Fitting a minibinder to the surface of HypA

A protein surface that mixes greasy side chains with charged ones poses an awkward chemical problem. A binder has to shield the nonpolar parts from water while leaving each charge either solvated or suitably paired. The site considered here, on the hydrogenase maturation factor HypA from Nitrososphaerota, posed that problem for a 76-residue minibinder. Every structure and binding outcome described below was predicted by computation, and none was measured.

The target sequence: MRVIGLWAGKAPVGLRLMHEYVIARGVIDSLLKAVSGSGRRIRDFRVVVGELSMLNMELLNEALTRLLEASELRGAGFRMEVEPASVGCGSCGFSMSFREAVSGLSEEEKEMIHFIPDLLASYTSCKRCGSLDLRIVSGRGVSVRDVSILEQ

The starting binder: QKIINTYERSKDVGKYSLEITIEITDDGFIILRTKIYELPGGEDVPEEEVIKRFEEFAEYMNRIAEKTLEKLREMQ

Folding the sequences together gives this model.
């Protein structure tokens, strides 16, 4: 019971300190920088979230919505998309999805790898050559794509 | 002591989100920190159920942290 301190009826005071809010701030700042001084306005954009980012999509959506409304980008639309993660073999160059790479592992083992990606090689090997030199090559970051500009 | 890795996960139940941060130090300690956020527009869920689900989530995250530390020690 001491793990949880609920602030019923209060505005979320700590929302700006959330990890998702910091990420969302970075997205909005990069868009503002891209149109700074141009007079151009953004119609919409796509936020691509790596599956291994472990971000809470509802919190990220809320943060983006609030930041857009409070900025010069007010009125811009957005959508979010999850990007699958991929794993590469450093020995033979074989590539596979993260899902394929961990398919035989328990849910707890998968969570441990999300925590410390270097653990991947402790649990599995390249499906092609058997090497332990496996690396996560994509699916950990957040990016903005398909930025659409309003015609003036 | 020096933090060698940090991991964050959150769980939403009703009008609330519990965020748990795990830190592992170079001398093998595990530090758990928790934050709770209120979500605008969330469903009404009885407070007892919210607390139960958050306690289950916290126990799961603690187990993950302990197992991860054990595995790291085996690699060294």

The binder met HypA with three strands and a helix. Each step tested one or more replacements against the reference, meaning the best design so far, and the changes were carried forward only if the variant ranked higher.

The first step, I64H, ranked far lower than the starting design. Ile64, on the binder's helix, had rested against the target's Glu108 and Glu111, and with histidine there the binder could not be placed reliably. Glutamate has a nonpolar stem beneath its charged tip, and a polar ring probably suited those stems less well than isoleucine did.

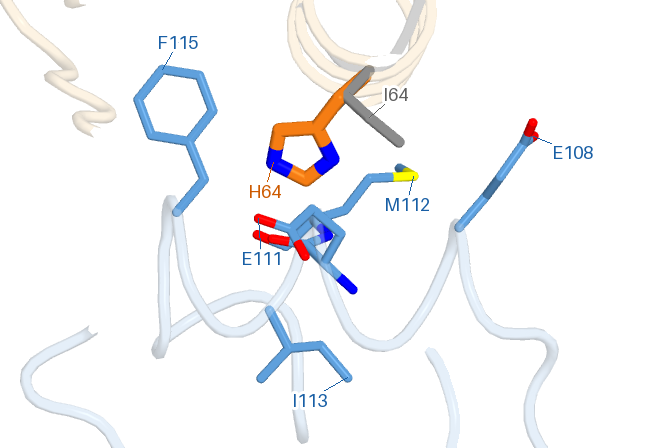
I64H is overlaid on the earlier design's pose, with the old side chain gray, the new one orange and target residues, including Glu108, Glu111 and Met112, blue. The close-ups each come from a single predicted structure, whose polar contacts are dashed; the text counts only contacts that most of the models share.

Y7R, in the first strand, was predicted to bind far worse. The binder's Tyr7 had nestled among Met54, Glu111, His114 and Phe115 of HypA and hydrogen-bonded to Glu111. Arginine could in principle pair with that glutamate, yet no dependable complex emerged, suggesting that a complementary charge could not substitute for the fit of the ring.

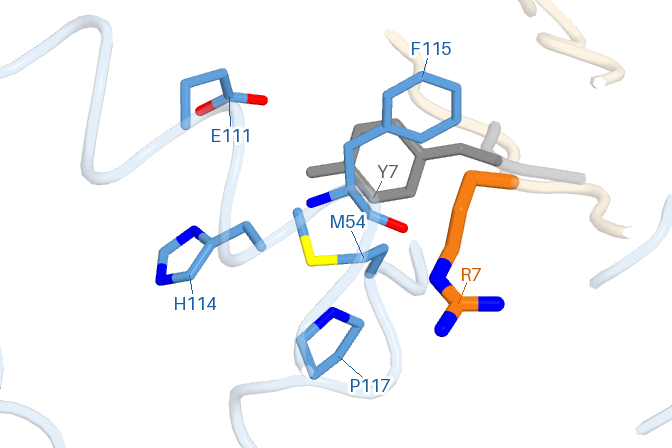
Y7R is shown with target residues Met54, Glu111, His114 and Phe115.

The loop replacement L39Q was expected to reduce affinity. The binder's Leu39 had only grazed the target's Leu59, but glutamine left the docking uncertain. A nonpolar side chain may have been preferable beside that leucine, although so light a contact was thin evidence.

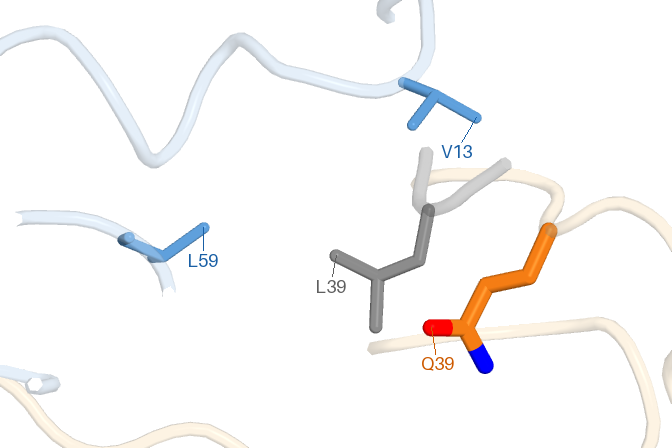
L39Q appears beside Val13 and Leu59 of the target.

Y7D was predicted to be strongly deleterious. The broad contact made by the binder's tyrosine gave way to an unresolved binding mode. Aspartate was probably too short to span the same space, and it would have brought a negative charge toward the target's Glu111.

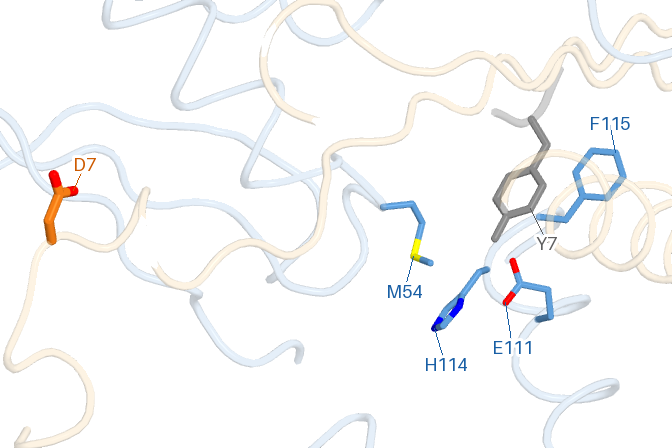
Y7D is superimposed on the earlier pose among target residues Met54, Glu111, His114 and Phe115.

With M75R, near the end of the helix, the design ranked lower. The methionine had brushed Leu119 and Ser122 of HypA, whereas the arginine variant had no well-defined position on the target. Such marginal contacts did not explain the loss.

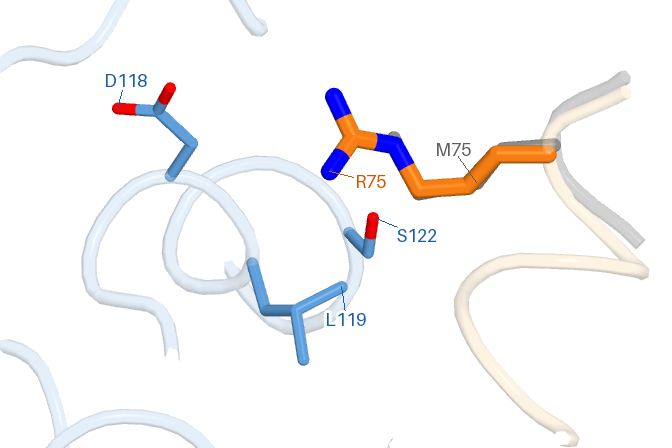
M75R is drawn with the target's Asp118, Leu119 and Ser122.

The Y7Q variant was predicted to bind worse. Glutamine can form hydrogen bonds, but it offered no aromatic face to the target's His114 and Phe115, and the modelled complex was unreliable. The penalty was smaller than for arginine or aspartate, perhaps because glutamine brought no charge into a partly enclosed space.

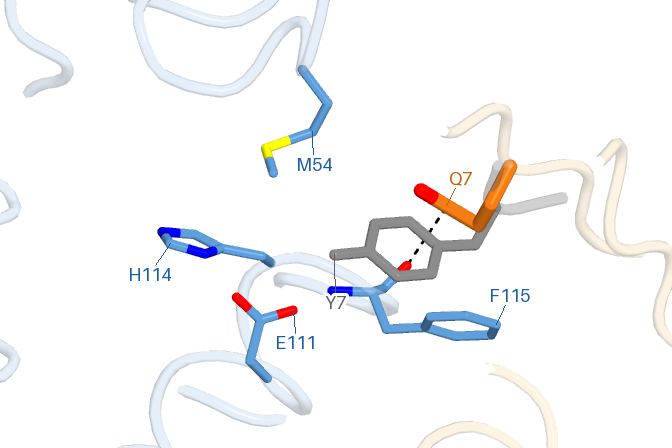
Target residues Met54, Glu111, His114 and Phe115 accompany Y7Q.

I36F, in the third strand, ranked far lower. The binder's Ile36 had made only glancing contact with the target's Trp7, and phenylalanine left no trustworthy arrangement to inspect. The larger ring may have been hard to accommodate, but the contacts could not establish that.

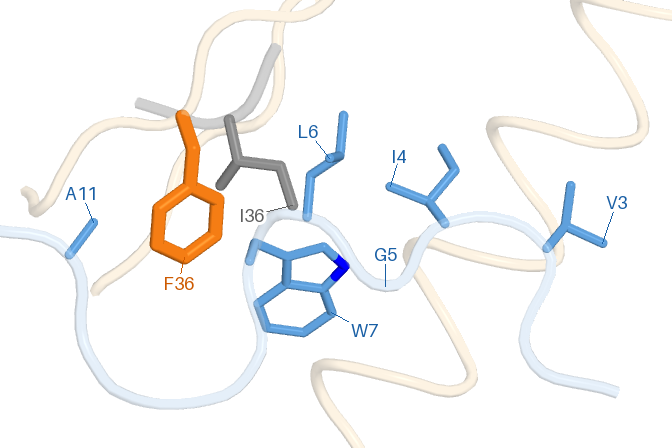
I36F is shown near Val3, Ile4, Trp7 and Ala11 of HypA.

The paired replacements Y7W/E38D were expected to reduce affinity. The binder's new Trp7 lay against the target's Phe115 and Ile116 and hydrogen-bonded to the Phe115 backbone, but it gave up tyrosine's contacts with Met54, Glu111 and His114. Binder position 38 traded a faint contact with HypA's Lys10 and Ala11 for one with Pro12. Elsewhere, the binder's Met61 and Ile64 gained contact with the target's Phe115, while its Asn5 and Ile24 lost it. Tryptophan may have rearranged this region, though the effects of the two replacements could not be separated.

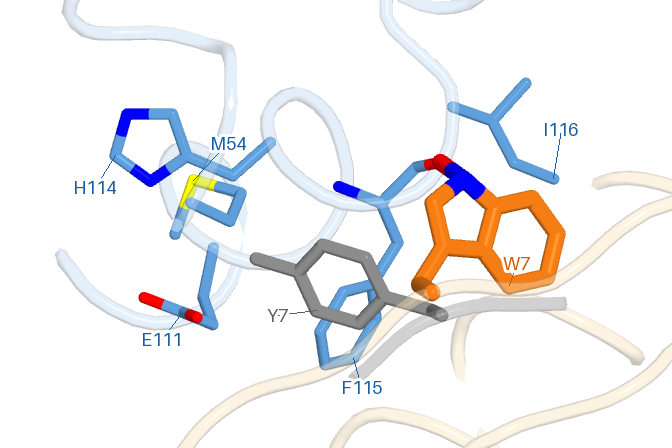
Y7W is pictured with target residues Met54, Glu111, His114, Phe115 and Ile116.

For Y37R, the predicted effect was deleterious. Tyr37, on the binder's third strand, had lain over the target's Gly14, and with arginine the binder's placement became doubtful. Glycine leaves the backbone exposed, and a flat ring plausibly covered it better than a flexible, charged chain.

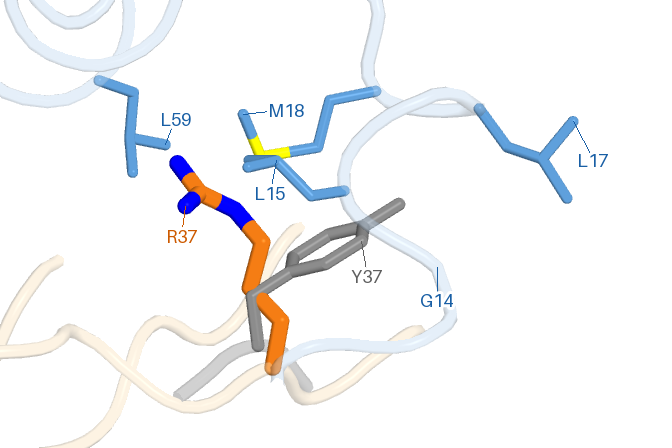
Y37R is laid over the earlier pose beside the target's Gly14, Leu15, Leu17 and Met18.

V50K was predicted to bind much worse. Val50, in the binder's helix, had no consistent contact with HypA, so the interface did not explain why the lysine variant lacked a credible docking. One possibility was that the charge disturbed the binder's own fold.

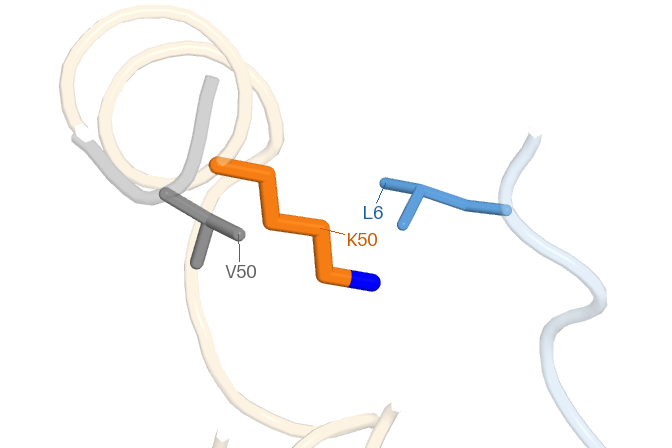
V50K is superimposed on the earlier pose with the target's Leu6.

The helix variant I51L/K71M ranked far below the reference. The binder's Ile51 had touched the target's Ile4, and its Lys71 had stretched along HypA's Met112, Leu119 and Tyr123. Both new side chains could make nonpolar contacts, yet the complex became uncertain. Altered branching, the lost charge or both might have been responsible.

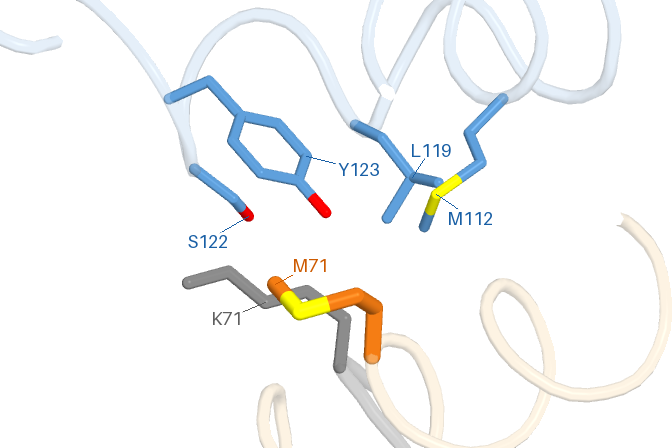
K71M appears with target residues Met112, Leu119, Ser122 and Tyr123.

Reduced affinity was expected from E38V. On the third strand, the binder's Glu38 had skimmed Lys10 and Ala11 of the target, and the valine variant could not be positioned with confidence. A weak attraction to the lysine may have been lost, although no salt bridge had been modelled there.

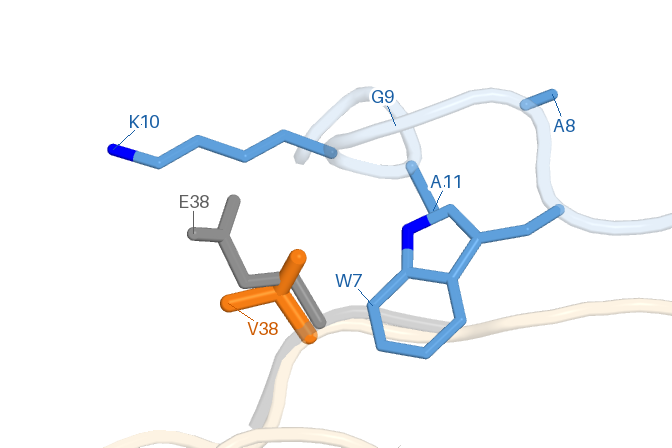
E38V is shown alongside the target segment from Trp7 to Ala11.

Y7V ranked lower than the reference, which was still the starting design. Valine generally suits a strand, but it lacked tyrosine's reach and the hydroxyl that bonded to the target's Glu111, and no clear binding mode resulted. Taken together, the variants at this position suggested that tyrosine's particular shape and polarity both mattered.

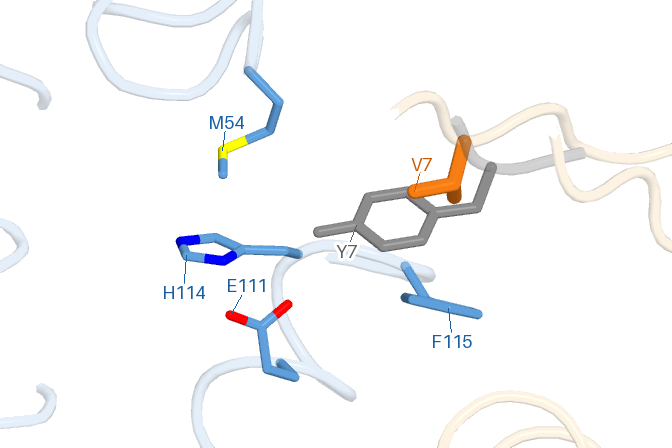
Y7V is drawn among HypA's Met54, Glu111, His114 and Phe115.

D12K, in the first strand, was predicted to bind far better and became the reference. The binder's Asp12 had hydrogen-bonded to the target's Asn56 but sat close to the negative charge of Glu58. Lysine instead lay along HypA's Glu58 and Leu59 and formed salt bridges with Glu58 and Glu62. The binder also shifted, gaining hydrogen bonds involving backbone atoms from its Ser10, Glu19 and Ile36 to the target's Asn56, His19 and Val13, respectively. Turning repulsion into attraction probably let the whole sheet settle more favorably.

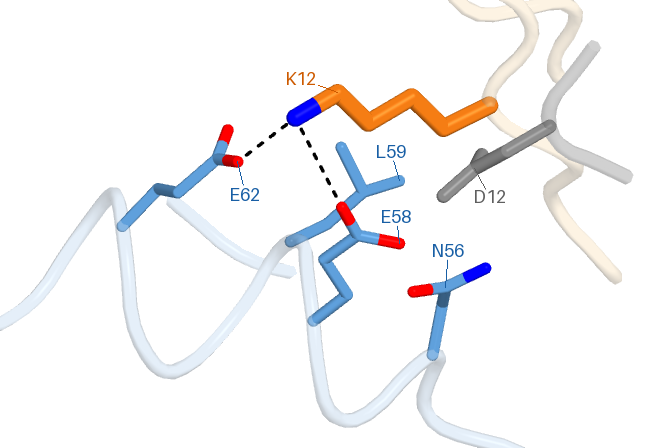
D12K is shown with target residues Asn56, Glu58, Leu59 and Glu62.

K67E was expected to reduce affinity sharply. From the binder's helix, Lys67 had formed a salt bridge with the target's Glu108 and leaned on Met112. Glutamate left the docking unresolved, most likely because it set one acid against another.

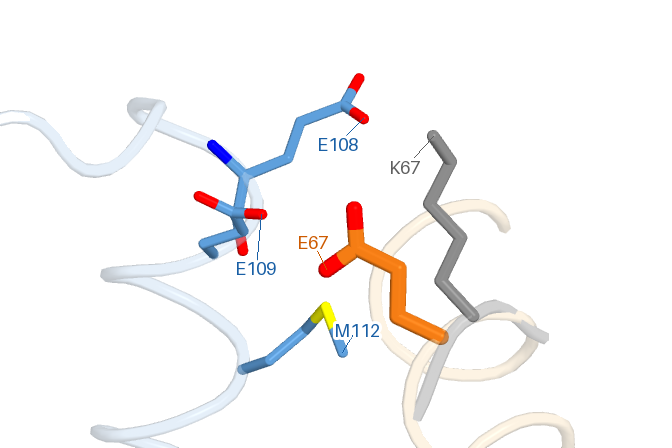
K67E is overlaid on the earlier pose near the target's Glu108, Glu109 and Met112.

I22L, in the second strand, ranked higher and joined D12K in the reference. Both isoleucine and leucine contacted the target's Phe115. After the change, the binder's Ile30 also reached that ring and its Tyr60 met HypA's Glu108. In exchange, binder Asn5 lost contact with target Ile116, and binder Tyr37 lost hydrogen bonds to the target backbone at Leu17 and Met18. Moving the side chain's branch point may have improved the fit around the phenylalanine.

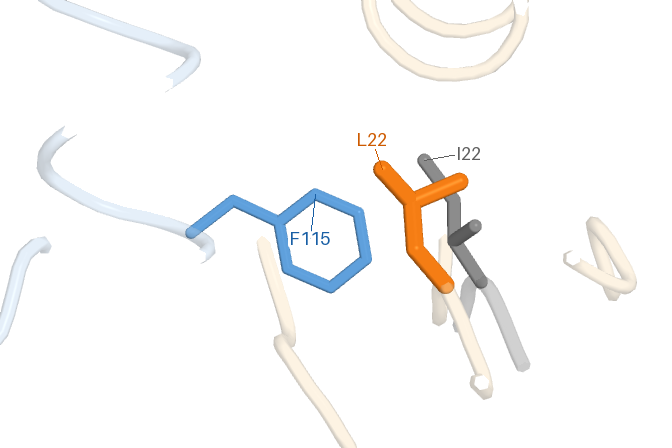
I22L is pictured next to the target's Phe115.

The combination R9H/I36F was predicted to be deleterious. The binder's Arg9 had contacted the target's Met54 and formed a salt bridge with Glu111, whereas histidine made only a hydrogen bond to that glutamate. At binder position 36, phenylalanine touched HypA's Trp7 and shared a backbone hydrogen bond with Val13, but lacked isoleucine's contact with Val3. Either replacement could have contributed, since a salt bridge was gone and I36F alone had ranked far lower in the starting design.

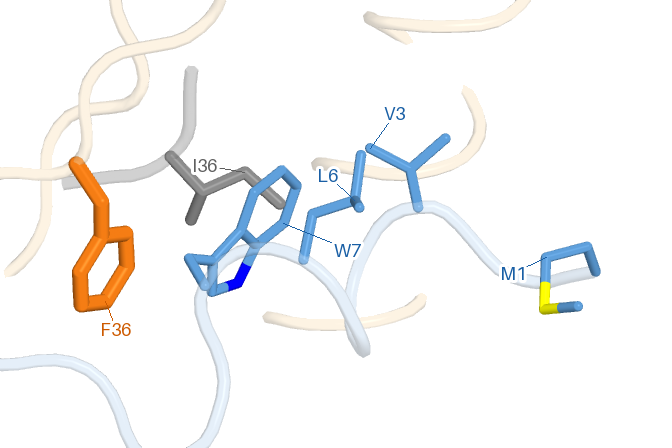
I36F appears with target residues Met1, Val3, Leu6 and Trp7.

E8I/I24Y was expected to enhance affinity, and both replacements were kept. On the binder's first strand, Ile8 rested on the target's His19 as glutamate had, and on the second, Tyr24 retained isoleucine's contacts with HypA's Phe115 and Ile116. The binder's Asn5 gained contact with those same two residues, and its Tyr37 recovered a hydrogen bond to the target's Leu17 backbone. Removing an acid near an acidic surface and adding a broader ring were both plausible benefits, but neither was tested alone.

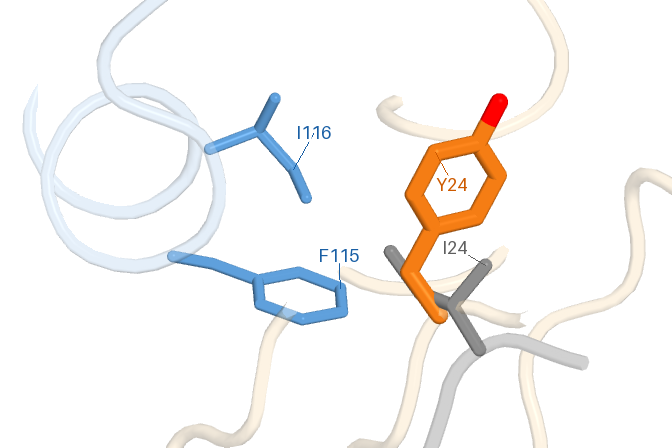
I24Y is drawn with Phe115 and Ile116 of the target.

The best design overall carried E8I/D12K/I22L/I24Y. It ranked far higher than the start, and its interface was predicted with confidence.

Its sequence: QKIINTYIRSKKVGKYSLEITLEYTDDGFIILRTKIYELPGGEDVPEEEVIKRFEEFAEYMNRIAEKTLEKLREMQ

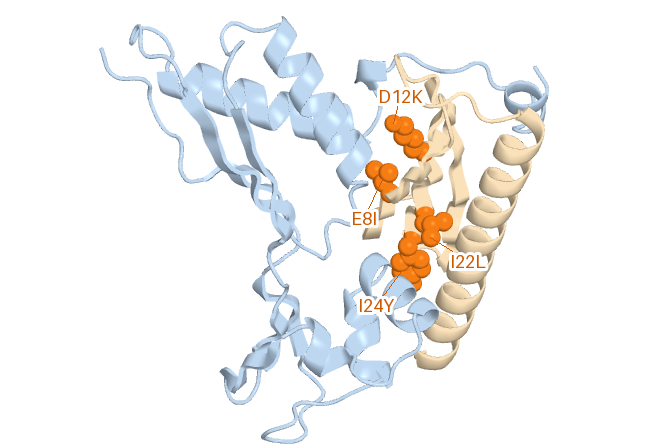
The whole final complex shows the target in pale blue and the binder in pale orange, with side chains that differ from the start as orange spheres.

The predictions favored a binder that surrounded HypA's Phe115 and Ile116 with closely fitting, largely nonpolar groups. Leu22, Tyr24, Ile30, Thr68 and Leu72 of the binder lined that patch, and its Tyr7, preferred over every alternative tried, combined ring contacts with a hydrogen bond to the target's Glu111. Elsewhere on the binder, the models favored isoleucine at positions 36 and 64, tyrosine at 37 and leucine at 39.

They also favored long, positive side chains facing the target's acids: binder Lys12 opposite Glu58 and Glu62, binder Lys67 opposite Glu108 and, on less direct evidence, binder Arg9 opposite Glu111. The changes to avoid, by these predictions, were acids facing those glutamates, extra bulk at binder position 36, and polar or charged replacements for the binder's Leu39, Val50, Ile64 and Met75, even where the original residue made little or no contact with HypA.